Engineer: The target is a type II toxin-antitoxin system RelE/ParE family toxin: MSGTWSLELTPRVFKQLKKLDKPVARRVLDELEKLVDSEYPQSHCKALTGNYSGLWRYRVGSYRVILDIDQGKLVLLALEVGHRSTNHR

The starting design is a 74-residue minibinder: ETELEKIEKTIKYLSEVLEALSELYSIVGRAYSRAESGSPDGKKLERMLSILNREMEKLKNVLVKYRAFLMLDQ

How does it sit?

Analyst: All the structures and outcomes here are computed predictions, not measurements. The binder relies mainly on its second helix. Its Arg54, Glu57 and Asn61 lie along the target's N-terminal loop and strand. Its Val64, Ala68, Met71 and Leu72 cover a hydrophobic patch that includes target Leu7, Leu9, Phe14, Leu17 and Leu29. Binder Lys65, Phe69 and Asp73, joined by Glu3 from the first helix, face a charged stretch of target helix.

Engineer: Call the best design so far the baseline. The first mutation is R54K, where the binder's arginine rests against target Thr4. Is the binder improved?

Analyst: It appears not; predicted binding is about the same. Lysine only grazes Thr4, suggesting that this loop contact contributes little.

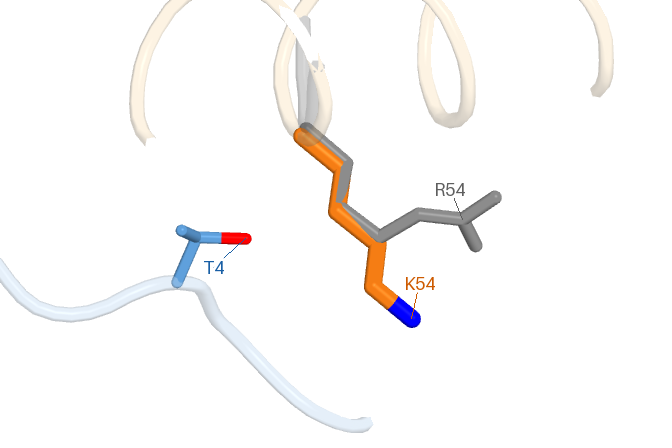
R54K beside target Thr4, with the old side chain gray, the new one orange and target residues blue. The close-ups each come from a single predicted structure, whose polar contacts are dashed; the text follows the consensus of the predictions, so the two can differ.

Engineer: R54S puts a much shorter side chain by that threonine. Would it be a stronger or a weaker candidate?

Analyst: Neither; it is predicted to be about equivalent. Serine hydrogen-bonds to target Thr4, apparently an even trade for arginine's packing. Arg54 stays.

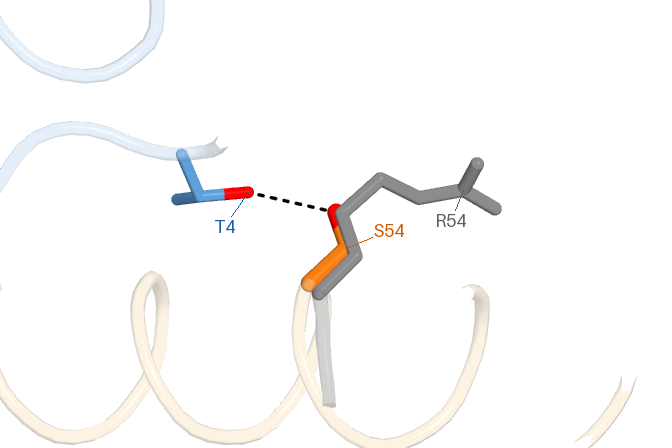
R54S beside target Thr4.

Engineer: Binder Phe69 lies against target Arg26 and Leu29. If F69W were the only difference from the baseline, would binding remain the same?

Analyst: Yes, roughly, in the prediction, so Phe69 stays. Tryptophan still covers Arg26, although the Leu29 contact and binder Glu3's salt bridge to Arg26 are lost. Perhaps the broader ring compensates.

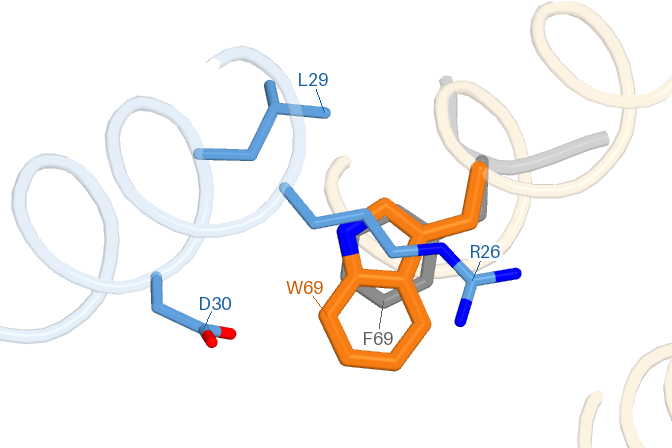
F69W with target Arg26, Leu29 and Asp30.

Engineer: Is F69R, replacing that same ring with arginine, deleterious to binding?

Analyst: Yes, it is predicted to be deleterious. No reliable pose emerges, so the new contacts are unknown. A positive charge next to target Arg26 is a plausible cause.

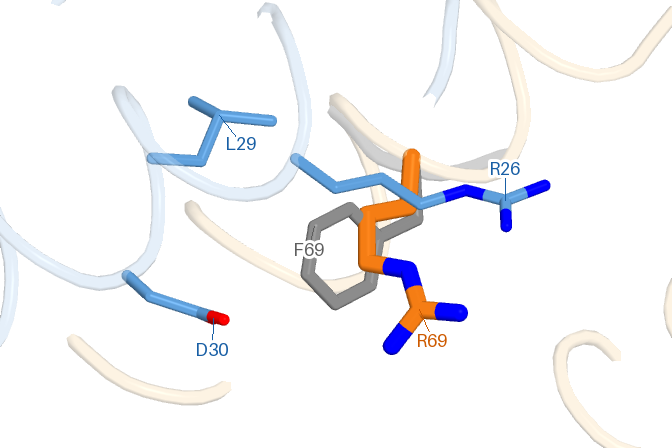
F69R with target Arg26, Leu29 and Asp30.

Engineer: Binder Asp73 forms salt bridges with target Lys22 and Arg26. True or false: D73E would outperform the baseline.

Analyst: True, by a large predicted margin, and it becomes the baseline. Glutamate has the same partners, so the contacts alone don't explain the gain. Its extra methylene may let the carboxylate reach them with less strain, and glutamate generally suits a helix better than aspartate.

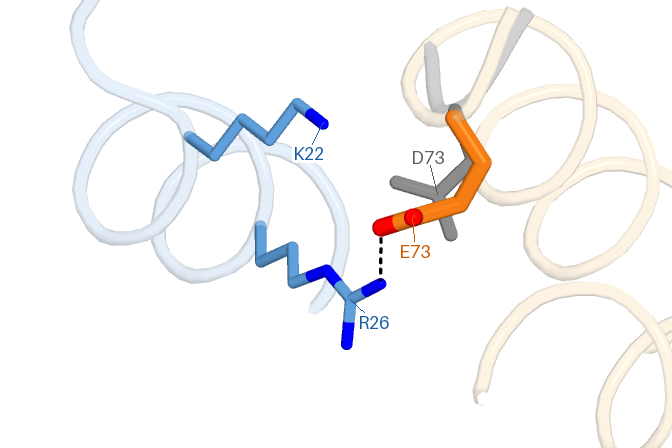
D73E with target Lys22 and Arg26.

Engineer: Binder Glu57 touches target Thr4 and hydrogen-bonds to Ser6. Is the binder improved by E57K?

Analyst: It appears not; modelled binding hardly changes. Lysine still touches Thr4 and swaps the Ser6 bond for one to the Thr4 backbone. This uncharged stretch of target seems to have little preference between the two charges.

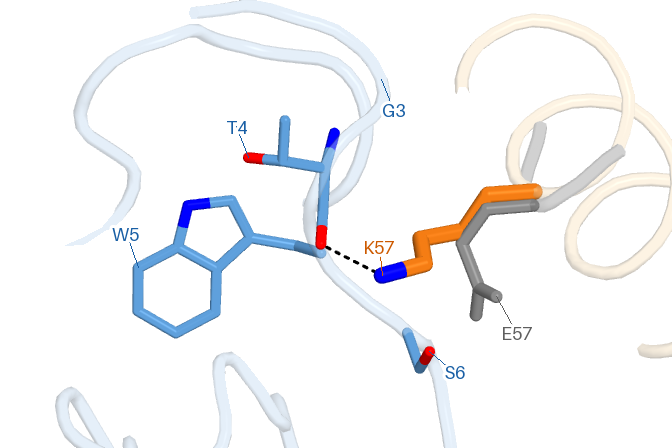
E57K with target Gly3, Thr4, Trp5 and Ser6.

Engineer: Binder Val64 sits against Leu7 and Leu9 on the target's strand. Would V64L be a stronger or a weaker candidate?

Analyst: Weaker, the prediction suggests. Leucine meets the same residues, leaving no obvious explanation in the contacts. The longer side chain may fit less comfortably between helix and strand.

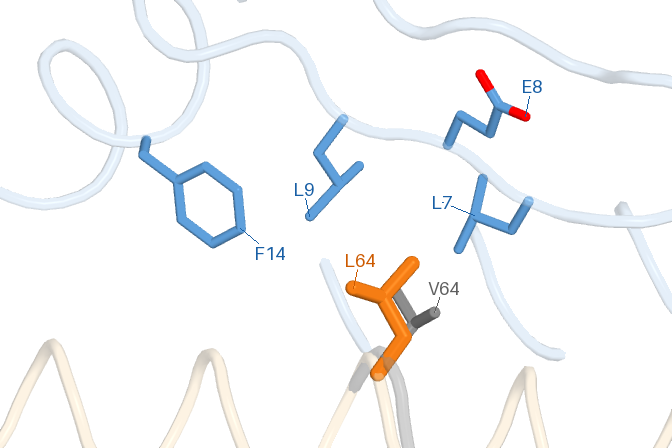
V64L with target Leu7, Glu8, Leu9 and Phe14.

Engineer: Back to binder Phe69, on target Arg26 and Leu29. If F69E were the only difference from the baseline, would binding remain the same?

Analyst: No, it is expected to decrease sharply. Glutamate touches Arg26 but loses Leu29 and brings a negative charge close to target Asp30. With opposite charges flanking this spot, an uncharged aromatic ring probably suits it better than either arginine or glutamate.

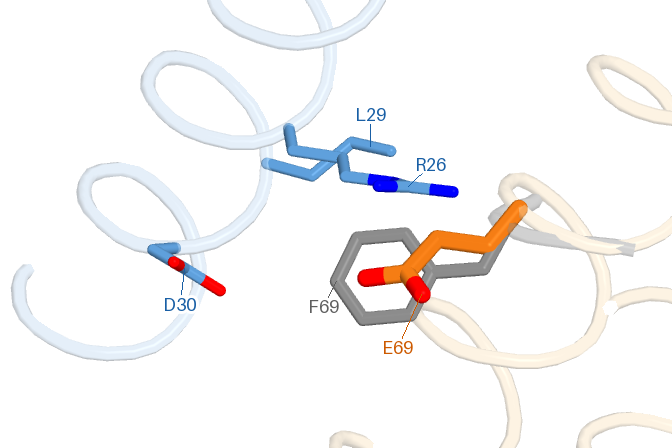
F69E with target Arg26, Leu29 and Asp30.

Engineer: Binder Ala68 contacts target Phe14 and Leu29. Is A68F deleterious?

Analyst: Yes, severely, according to the prediction. The variant cannot be placed on the target with confidence. My inference is that the helix lies too close to this patch to leave room for a ring, however hydrophobic.

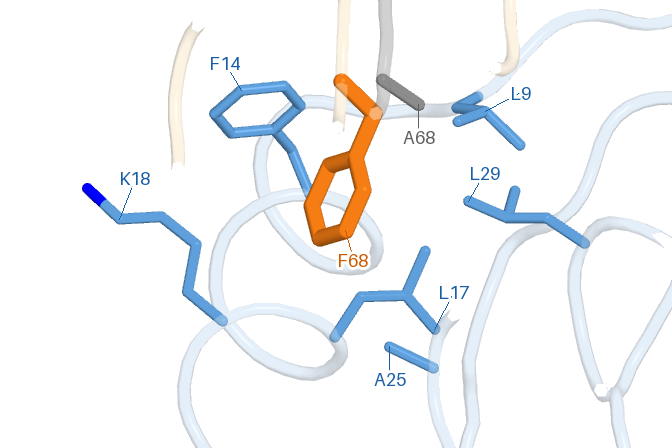
A68F among target Leu9, Phe14, Leu17, Lys18, Ala25 and Leu29.

Engineer: On the binder's first helix, Glu3 leans on target Arg26 and forms a salt bridge with it. True or false: E3K would outperform the baseline.

Analyst: False, it is predicted to underperform. Lysine puts a positive charge near Arg26, probably turning attraction into repulsion.

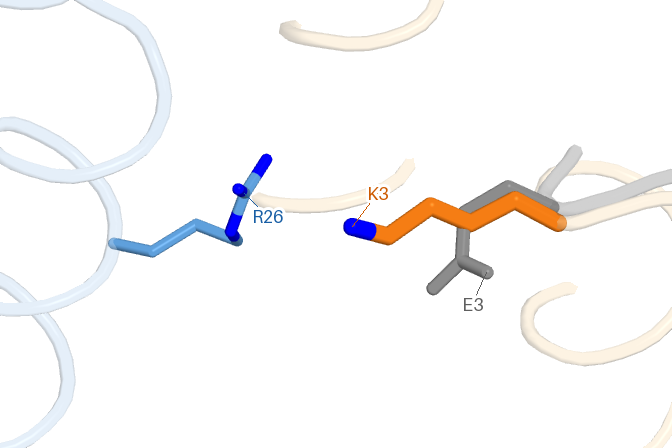
E3K beside target Arg26.

Engineer: Is the binder improved by E3W, which replaces that same salt-bridging glutamate with a large ring?

Analyst: It appears not; computed binding worsens. Tryptophan lies against target Arg26 but cannot pair with its charge. Both mutations here suggest that the acid is useful, though F69W loses the same bridge without an evident cost.

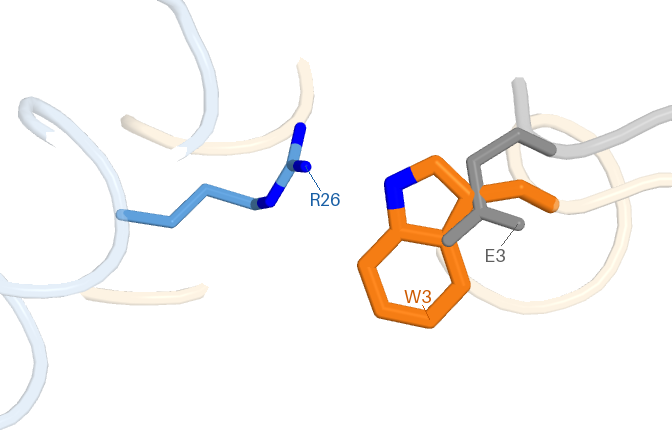
E3W beside target Arg26.

Engineer: In the current baseline, binder Arg54 only brushes target Thr4. Would R54M be a stronger or a weaker candidate?

Analyst: Neither; the prediction is about level. Methionine's contact with Thr4 is just as faint. The position seems too peripheral for these substitutions to matter.

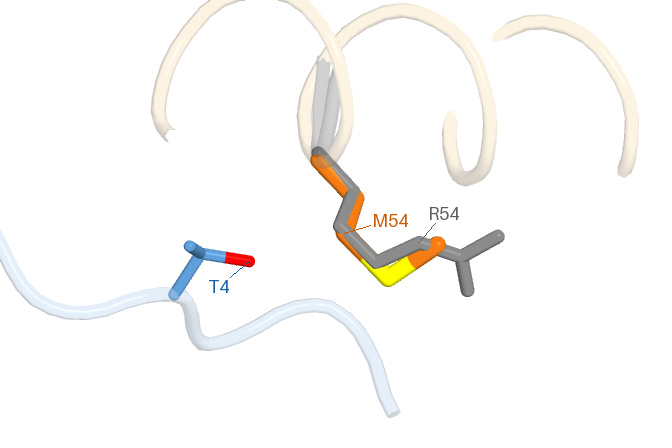
R54M beside target Thr4.

Engineer: Binder Glu57 still touches target Thr4 and bonds to Ser6. If E57Q were the only difference, would binding remain the same?

Analyst: No, predicted binding increases, and E57Q joins D73E in the baseline. Glutamine keeps the Ser6 hydrogen bond and fits against target Thr4, Trp5 and Ser6. A neutral amide is easier to withdraw from water than glutamate or lysine, which may let it settle closer.

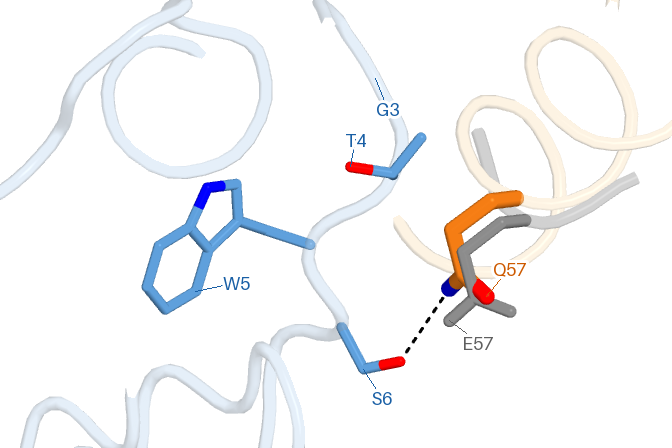
E57Q with target Gly3, Thr4, Trp5 and Ser6.

Engineer: Binder Val62, on the second helix, scarcely reaches target Glu33. Is V62K deleterious?

Analyst: No; it is predicted to be highly advantageous, and it is carried into the baseline. Lysine lies along Glu33 and forms a salt bridge with it. Elsewhere, binder Asn61 gains a hydrogen bond to target Asp37, and binder Glu3 picks up packing against target Arg26. A long, positive side chain likely takes advantage of an acidic surface that valine cannot use.

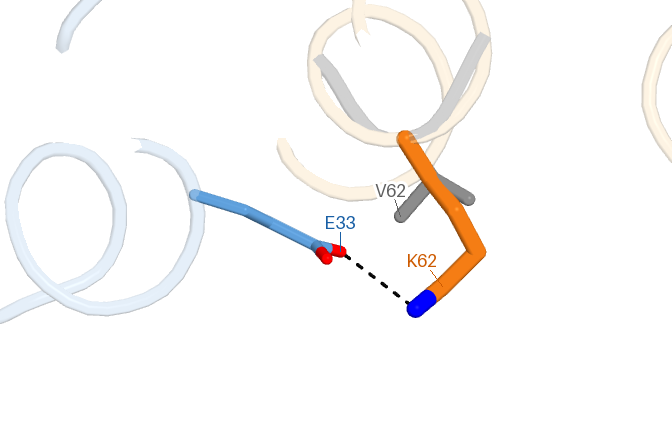
V62K beside target Glu33.

Engineer: Binder Asn61 now hydrogen-bonds to target Asp37 and the backbone of Trp5 and Leu7, and touches Val36. True or false: N61I would outperform the baseline.

Analyst: False, it is expected to fall far short. Isoleucine touches target Glu33 and Val36, but its side chain cannot form hydrogen bonds. Binder Gln57 also loses its bond to target Ser6, while binder Lys62 and Lys65 lose their packing against target Glu33 and Asp30, respectively. The asparagine probably holds this part of the helix in register.

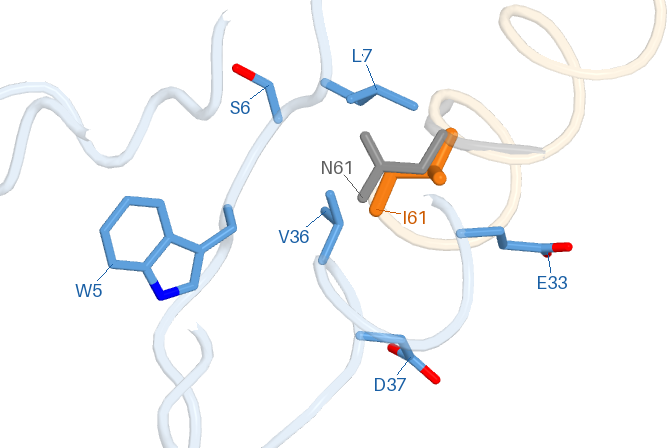
N61I with target Trp5, Ser6, Leu7, Glu33, Val36 and Asp37.

Engineer: With Gln57 and Lys62 in place, binder Phe69 still rests on target Arg26 and Leu29. Is this baseline improved by F69E?

Analyst: It appears not; predicted binding worsens. In this trial glutamate does form a salt bridge with Arg26, but it again sits near target Asp30 and loses Leu29, and binder Glu3 loses its packing against Arg26. The bridge apparently cannot repay the repulsion and the missing ring.

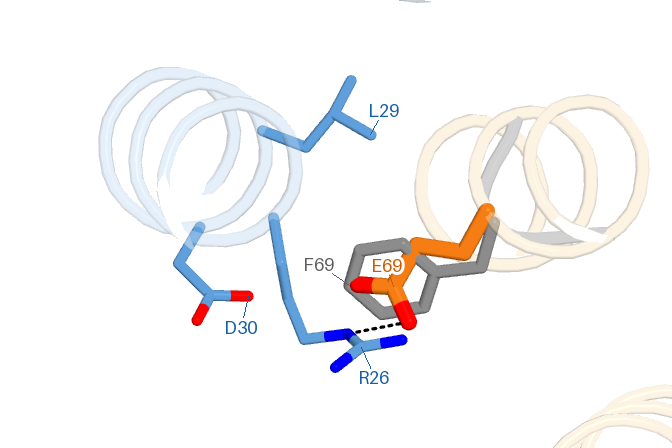
F69E with target Arg26, Leu29 and Asp30.

Engineer: Binder Met56, on the second helix, has no consistent contact with the target. Would M56Q be a stronger or a weaker candidate?

Analyst: Neither; it seems equivalent in the prediction, so Met56 stays. Glutamine makes no lasting contact either, which is presumably why little changes.

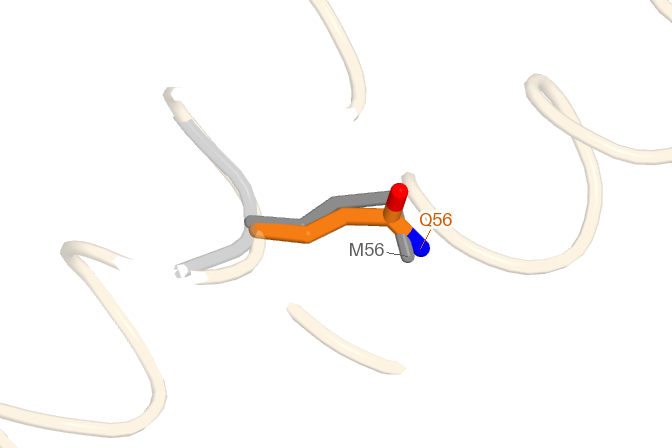
M56Q, with no target residue near enough to be drawn.

Engineer: Which design comes out best overall?

Analyst: The one carrying D73E, E57Q and V62K. It is predicted to bind far better than the start, with a confidently modelled interface: ETELEKIEKTIKYLSEVLEALSELYSIVGRAYSRAESGSPDGKKLERMLSILNREMQKLKNKLVKYRAFLMLEQ

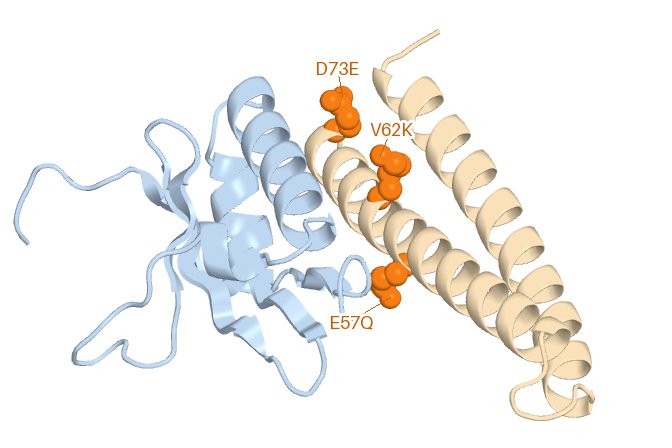
The whole final complex, with the target pale blue, the binder pale orange and the side chains changed by E57Q, V62K and D73E as orange spheres.

Engineer: What does this target want from a binder?

Analyst: The predictions favor a helix fitted closely to the hydrophobic patch, with compact side chains at binder Val64 and Ala68. Binder Met71 and Leu72 extend that cover, though no trial varies them. Along the target's N-terminal loop and strand, the preference is for neutral amides that can hydrogen-bond, the binder's Gln57 and Asn61.

On the charged helix, the predictions favor complementary charges with enough reach. Binder Lys62 pairs with target Glu33, beside the unvaried binder Lys65 on target Asp30 and Glu33. Binder Glu73 pairs with target Lys22 and Arg26, and binder Glu3 with that same arginine. Between these acidic and basic regions, binder position 69 does best with an uncharged aromatic ring.

On the binder, they argue against extra bulk at 64 or 68, a hydrophobic replacement for Asn61, a charge of either sign at 69, and giving up the acid at 3. Positions 54 and 56 appear indifferent to the mutations tried.